Side Chains Against Two Aspartates: Worked Problems in Binder Design

Two aspartates, one helical turn apart, give this site its character: they put negative charge close to a short strand of the target. The target is a GrpB domain, a predicted nucleotidyltransferase of the UPF0157 family from Roseobacteraceae, and the sequence used may be only one domain of the protein. Every structure and every outcome below is computed; none has been measured.

Target sequence: MIEIAPHAPDWAWLADLEADRWISAPGEAVKAVHHIGSTAVPNLGARPVIDLLIEVSSTVDPDSLRSAAEALGYRWLGAKGQAHSRYCRREGEPAVHARIWARGAPEIRRHLAFRDALEADPLLAAGFEARKRHCASLHLEDTDAYDRCKSAWIETVEAKALKEAPR

Starting design, a minibinder of 86 residues: MSLEDFRPYGHKALDVDGKPVKVNMLLAKLDKGIYIGMLKFKEEEDFENIDEEHLKKALKEEGFEVLEMKKDEENKVIYATLRKLR

Here is the predicted structure of the unmutated complex.
Amino acid sequence: MIEIAPHAPDWAWLADLEADRWISAPGEAVKAVHHIGSTAVPNLGARPVIDLLIEVSSTVDPDSLRSAAEALGYRWLGAKGQAHSRYCRREGEPAVHARIWARGAPEIRRHLAFRDALEADPLLAAGFEARKRHCASLHLEDTDAYDRCKSAWIETVEAKALKEAPR
Amino acid sequence: MSLEDFRPYGHKALDVDGKPVKVNMLLAKLDKGIYIGMLKFKEEEDFENIDEEHLKKALKEEGFEVLEMKKDEENKVIYATLRKLR
Repeated sequence: MIEIAPHAPDWAWLADLEADRWISAPGEAVKAVHHIGSTAVPNLGARPVIDLLIEVSSTVDPDSLRSAAEALGYRWLGAKGQAHSRYCRREGEPAVHARIWARGAPEIRRHLAFRDALEADPLLAAGFEARKRHCASLHLEDTDAYDRCKSAWIETVEAKALKEAPR
Repeated sequence: MSLEDFRPYGHKALDVDGKPVKVNMLLAKLDKGIYIGMLKFKEEEDFENIDEEHLKKALKEEGFEVLEMKKDEENKVIYATLRKLR
């Protein structure tokens, strides 16, 4: 069941600990790990799911991270709707969802711009929380429908944030 | 500026003169497009041996121009005034 919880201050701390696990993985493929999504924005209510964006070297196939992800306890899910990324999840409270992109992918800048826009604008963040609660009320047990319900709102904010960011 | 003003930005493996240097990077906003970055090094040896000019180049590749840099030997942290390039 999809529930929007009040913001938990320890989400940032837990994300930081998990990011350290990824950046410490053997090899040199992982170049950056970012806490993104709703749990990365102070005071924003969210599902208790930590979203991580994993940047790997532009010369590395994201599929090569599968062994490292599984060693960290993640279930590998492949592209899952985004052909140039790889997605994996680790169960827990909170769960952790990680998506891996090769450096240079435009989705990296898009996700960071979205996070940064919400962090910079508390009214926008409150609007997003209201949208999430609305979508959750419509799709209590259907995560894919919940995500689709939010997508246009997210895309609009991303487009605006990218236009206003320096290139 | 207090430590409470810093927010996590991301963990990075910076390419410093061809060597991966792992840092946890936090930012505090000073002004439009201007930040103070706090770089916490994962390995103390990297902090001790870091070449500032190579670090500036690595940060520029990450989208930040370094305007000023200060090494805090007691806390093993580098502070940098940064202009965000993109």

The aspartates are D16 and D20 of the target. In the starting design, binder strand 1 runs beside target strand residues K31 to H34, with backbone hydrogen bonds from A13 to K31 and from H11 to V33. The side chain of binder H11 reaches D16, binder K42 pairs with D20, and binder E62 pairs with target R103. Each problem compares a mutant with the reference, meaning the best design so far.

1. Problem: The reference is the starting design. What follows from H to E at position 11, in strand 1, together with K to R at position 42, in a loop? Solution: The mutant ranks worse, and the reference stands. In the reference, H11 hydrogen-bonds to target D16 and rests against A19, D20 and I23, while K42 forms a salt bridge with D20 and a hydrogen bond to S24. The mutant's own pose is too uncertain to read new contacts from. A likely reason is that E11 brings negative charge towards two aspartates, whereas R42 keeps its positive charge, but the pair is not tested separately.

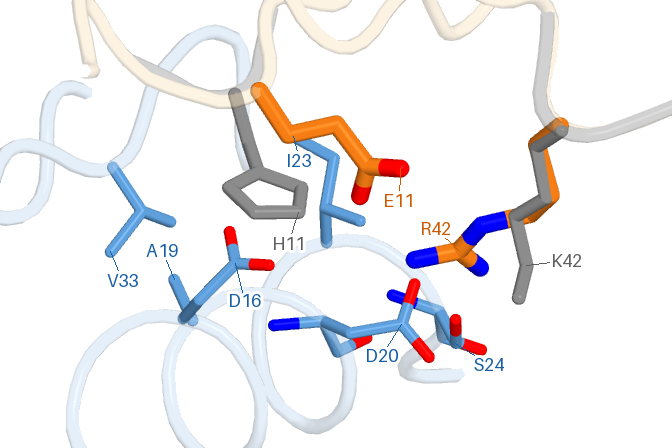
Close-up of H to E at position 11 and K to R at position 42, laid onto the earlier design's pose, with the old side chains gray, the new ones orange and target residues D16, A19, D20, I23, S24 and V33 blue. Here and below, any dashes link polar atoms that lie close in one sampled model; the text goes by what most predictions agree on, which may be fewer bonds.

2. Problem: What if position 11 changes from H to R, and position 42 from K to H? Solution: There is no clear change in rank, so the starting design remains the reference. R11 replaces the histidine's hydrogen bonds with salt bridges to target D16 and D20, and keeps the contacts with A19 and I23 and the backbone pairing with V33. H42, however, has only slight contact with D20 and S24, and the lysine's salt bridge is gone. Perhaps the charge pairing gained at one position offsets that lost at the other; the joint result cannot settle it.

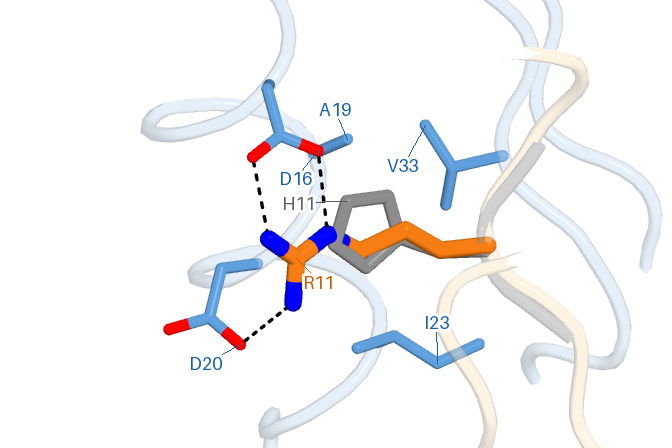
Close-up of H to R at position 11, with target residues D16, A19, D20, I23 and V33.

3. Problem: Position 10 lies in strand 1, between Y9 and H11. What does G to A do there? Solution: The mutant ranks far better and becomes the reference. G10 only grazes target V33 and H34, while A10 sits firmly against H34. Elsewhere, binder R7 gains a salt bridge with target E119, and the backbone of Y9 loses its hydrogen bond to R115. The added methyl group probably helps by covering part of H34, though these distant shifts may contribute too.

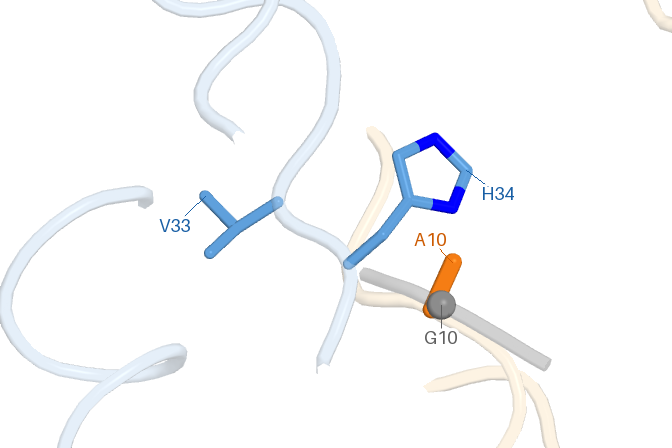
Close-up of G to A at position 10, with target residues V33 and H34.

4. Problem: Starting from the A10 design, what happens with K to Q at position 12, in strand 1, and E to K at position 62, in helix 2? Solution: This mutant is predicted to bind far more weakly, and the reference is kept. Before the change, K12 sits near target R103, a pairing of like charges, and E62 holds the same arginine in a salt bridge. No reliable pose is available for the mutant. Putting a lysine where a glutamate had faced R103 would swap attraction for repulsion, a plausible cause of the loss, but the share due to Q12 is unknown.

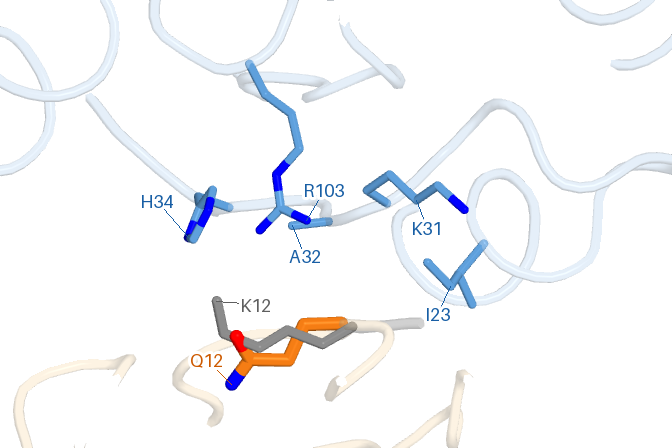
Close-up of K to Q at position 12, with target residues I23, K31, A32, H34 and R103.

5. Problem: Position 33 is in a binder loop. How does G to N fare? Solution: A predicted gain follows, and the mutant, carrying both A10 and N33, is the new reference. G33 has no lasting contact with the target; N33 lies against P166, in a target loop. The simplest inference is that a side chain here reaches a surface that glycine leaves uncovered.

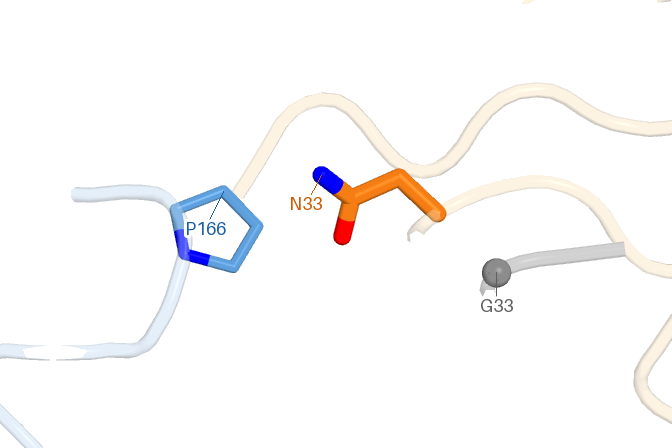
Close-up of G to N at position 33, with target residue P166.

6. Problem: What does K to T at position 42 do when it is the only replacement? Solution: It ranks worse, so K42 stays in the reference. The lysine's salt bridge with target D20 and hydrogen bond to S24 are both lost, and T42 makes only faint contact with either residue. Binder R86 also loses its contact with target R167. Threonine is shorter than lysine and uncharged, which probably explains why it cannot replace the pairing with D20.

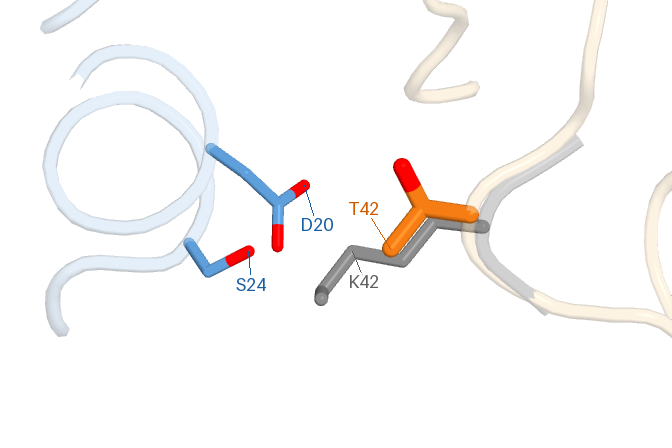
Close-up of K to T at position 42, with target residues D20 and S24.

7. Problem: Alanine now occupies position 10. Does A to F, a much larger aromatic side chain, improve on it? Solution: No; the predicted loss is large, and A10 is retained. F10 has no stable contact with the target, whereas A10 rests on H34. Binder P8 gains contact with D16 and K12 with A32, but P20 leaves E28 and E62 loses its salt bridge with R103. Phenylalanine is probably too bulky for this place in the strand, so the surrounding interface shifts.

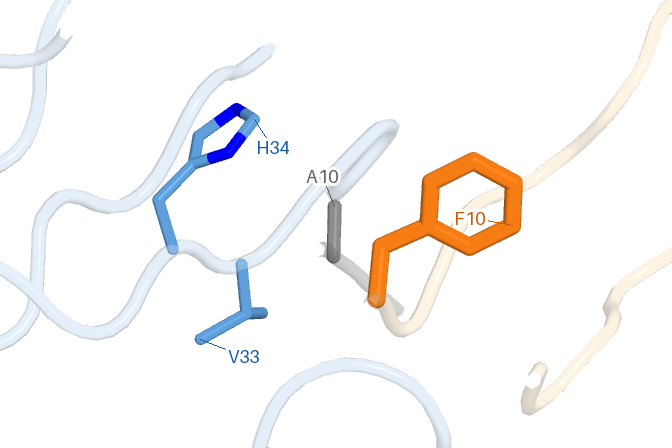
Close-up of A to F at position 10, with target residues V33 and H34.

8. Problem: Position 13 is also in strand 1, where A13 pairs through its backbone with target K31. What does A to M do? Solution: The rank is essentially unchanged, and the reference keeps its alanine. M13 preserves the backbone pairing and adds side-chain contact with target E28 and K31. At the same time, binder K22 loses its hydrogen bond to the backbone of I23. The longer side chain is tolerated, and its extra contact may simply be balanced by that loss.

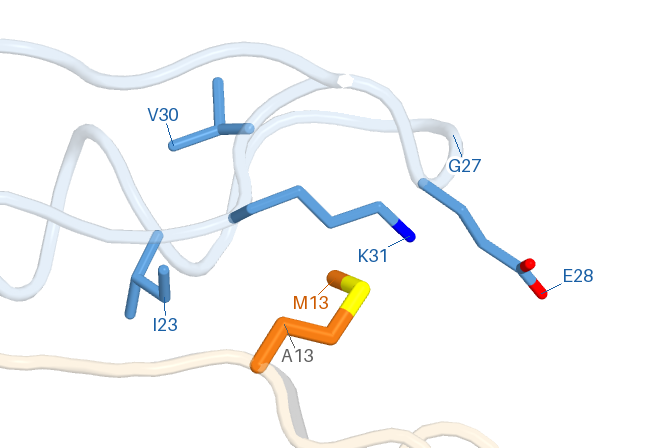
Close-up of A to M at position 13, with target residues I23, G27, E28, V30 and K31.

9. Problem: In strand 2, what is the effect of P to A at position 20? Solution: Neither design is clearly ahead, so the reference does not change. P20 lies against target E28, and the smaller A20 scarcely meets it. The contact therefore seems to contribute little to the predicted binding.

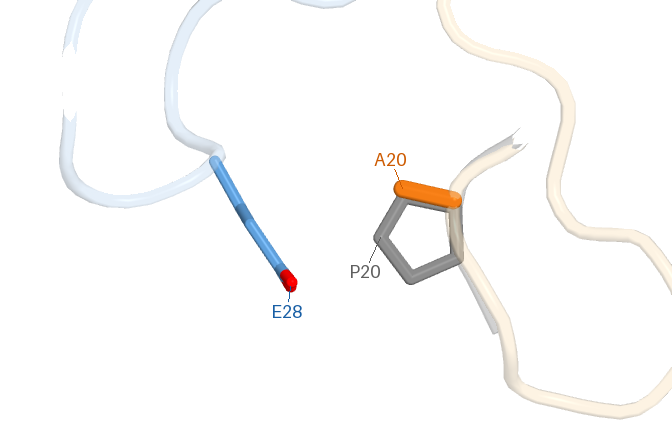
Close-up of P to A at position 20, with target residue E28.

10. Problem: K12 still sits near target R103. What does K to L at position 12 do on its own? Solution: The mutant is predicted to bind more tightly, and L12 joins A10 and N33 in the reference. The lysine's like-charge approach to R103 disappears, and L12 settles against target A32. Binder Y9 also gains contact with H34. Leucine plausibly suits the spot because it is nonpolar, like A32, and brings no positive charge near the arginine.

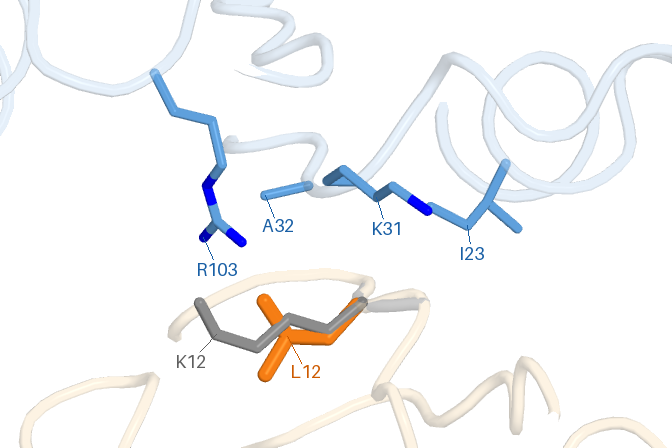
Close-up of K to L at position 12, with target residues I23, K31, A32 and R103.

11. Problem: Two strand 1 residues change together: A to L at position 10 and A to R at position 13. What is the outcome? Solution: The mutant ranks far worse, leaving the reference in place. There, A10 touches target H34, while A13 touches I23 and K31 and pairs with K31 through its backbone. The mutant's pose is not dependable enough to show what replaces these contacts. R13 would bring positive charge close to K31, and L10 is bulkier than alanine; either could do harm, and the pair does not say which does.

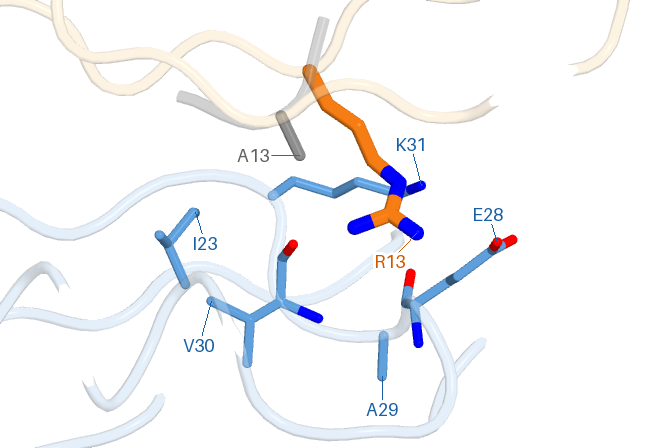
Close-up of A to R at position 13, laid onto the earlier design's pose, with target residues I23, E28, A29, V30 and K31.

12. Problem: What of two milder replacements, A to S at position 13 and N to Q at position 33? Solution: Binding is predicted to be much as before, and the reference holds. S13 keeps the contacts with target I23 and K31 as well as the backbone pairing, and Q33 still lies against P166. With every listed contact at these positions preserved, a flat result is unsurprising.

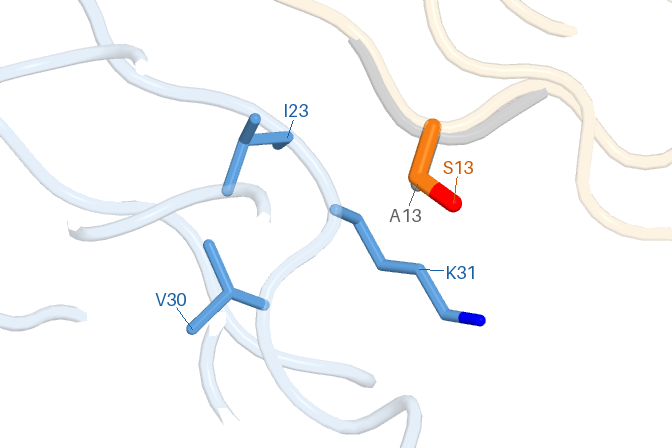
Close-up of A to S at position 13, with target residues I23, V30 and K31.

13. Problem: Position 84 is in strand 5, near the end of the binder. Does K to Q matter? Solution: Hardly, as the two designs rank about level and K84 remains. In this reference the lysine has only marginal contact with target D116 and P166, and Q84 keeps a marginal contact with P166. A charge that is barely engaged probably has little to lose.

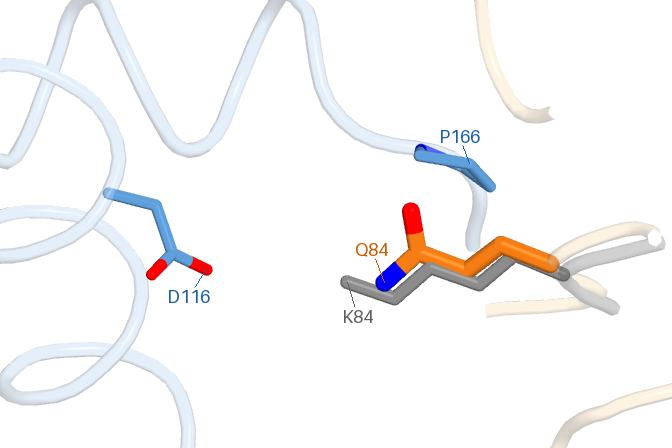
Close-up of K to Q at position 84, with target residues D116 and P166.

14. Problem: P8 is in strand 1, with slight contact to target R115. What does P to Y bring? Solution: It is predicted to weaken binding, so the proline is kept. Yet Y8 makes many contacts: it touches target D16, A19 and H35, and its side chain hydrogen-bonds to the backbone of V33. Binder R7 gains a salt bridge with E119, and H11 a hydrogen bond to the backbone of D16. The one listed loss is the hydrogen bond from the backbone of Y9 to H34. The contacts do not adequately explain the lower rank.

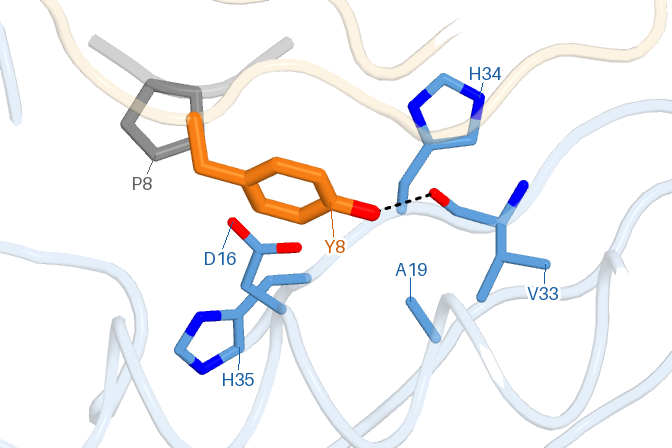
Close-up of P to Y at position 8, with target residues D16, A19, V33, H34 and H35.

15. Problem: What happens when E62 in helix 2 is cut back to alanine, with nothing else changed? Solution: The mutant ranks worse, and E62 stays. Its salt bridge with target R103 vanishes, and A62 has no lasting contact in its place. Binder R7 gains a salt bridge with E119, but this does not make up the deficit. The likely reason is the loss of a negative charge facing R103.

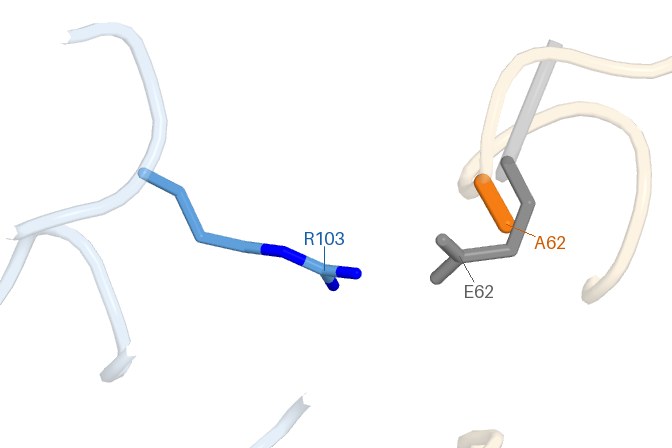
Close-up of E to A at position 62, with target residue R103.

16. Problem: With N33 and L12 now in place, what does A to G at position 10 do? Solution: The rank barely moves, and the reference retains A10. Glycine reduces the contact with target H34 to a light touch, as in the starting design. The same exchange, in the other direction, goes with a large gain in problem 3, so the value of this methyl group seems to depend on the rest of the design. The contacts do not show why.

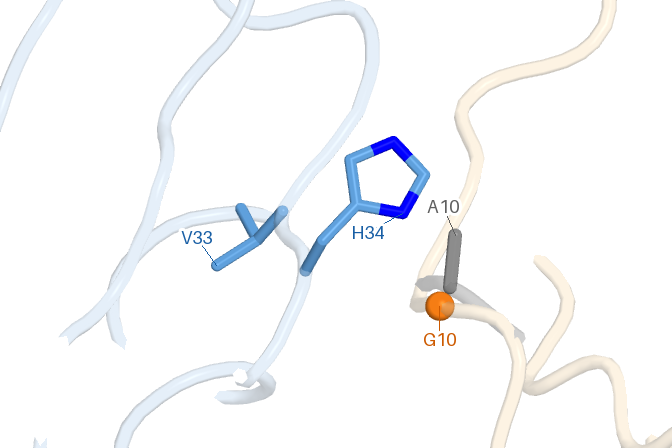
Close-up of A to G at position 10, with target residues V33 and H34.

17. Problem: Can a nonpolar side chain take the place of N33? Consider N to I at position 33. Solution: It can, with no clear gain or loss, and the reference is unchanged. I33 lies against target P166 just as N33 does. Contact with the proline appears to matter more here than whether the side chain is polar.

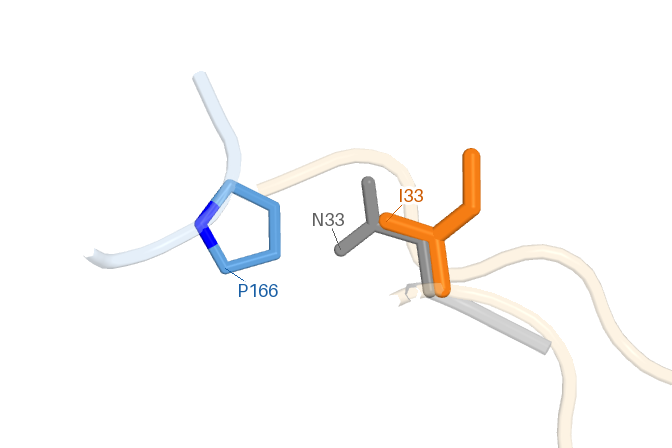
Close-up of N to I at position 33, with target residue P166.

18. Problem: N24, in strand 2, hydrogen-bonds to target D16. What follows from N to K at position 24 together with L to I at position 85, in a loop near the end of the binder? Solution: The pair is predicted to strengthen binding, and the mutant becomes the reference. K24 forms a salt bridge with D16 and lies against it, while I85 has only faint contact with P166 and R167, much as L85 has with R167. A positive charge facing D16 is the more visible change, but the two replacements are not separated, so the gain belongs to the pair.

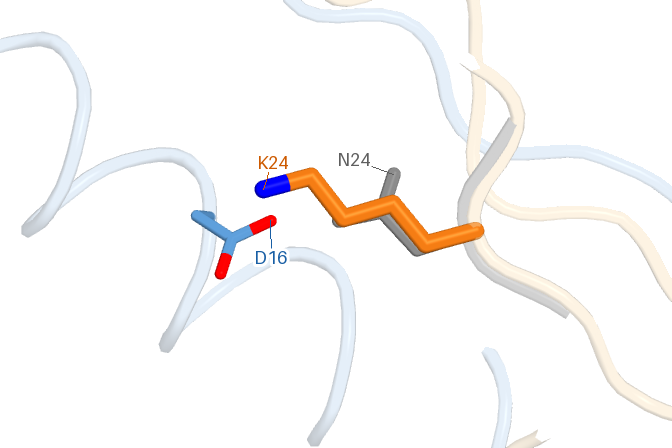
Close-up of N to K at position 24, with target residue D16.

This last mutant is the best design overall. It carries A10, L12, K24, N33 and I85, and ranks far better than the starting design.

Final design sequence: MSLEDFRPYAHLALDVDGKPVKVKMLLAKLDKNIYIGMLKFKEEEDFENIDEEHLKKALKEEGFEVLEMKKDEENKVIYATLRKIR

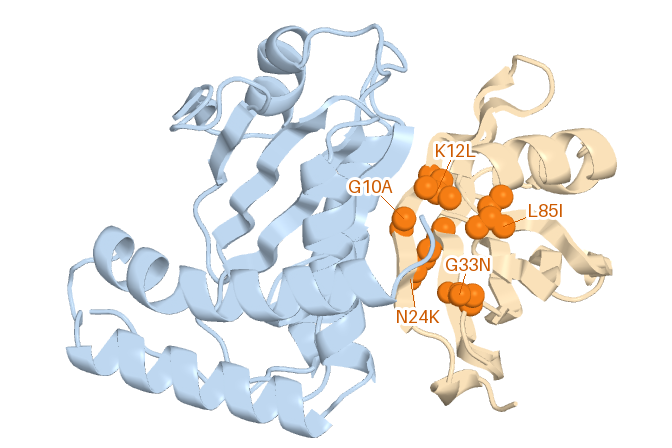
The whole final complex, with the target pale blue, the binder pale orange and the side chains that differ from the start shown as orange spheres.

What does this target want from a binder? The predictions favor a strand laid beside target residues K31 to H34, with side chains matched to the charges around it. Near D16 and D20 they favor positive or hydrogen-bonding groups. K42 is the clearest case, since threonine alone ranks worse. H11 serves well and arginine may also do, though it is tried only alongside a change at position 42; glutamate is best avoided, with the same caution. K24 looks promising opposite D16, but its gain is shared with I85.

Facing R103, the predictions favor a negative side chain at position 62, where alanine ranks worse and a lysine features in a far worse pair. At position 12 they favor nonpolar leucine over lysine. Position 10 should stay small: alanine or glycine, not phenylalanine, and probably not leucine. Position 13 accepts alanine, methionine or serine, while arginine is suspect from a paired test. At position 33, a side chain that reaches P166 is favored over glycine, and asparagine, glutamine and isoleucine all appear to serve. Positions 20 and 84 tolerate the changes tried. Position 8 is better left as proline than made tyrosine, a reminder that more contacts do not always mean stronger predicted binding.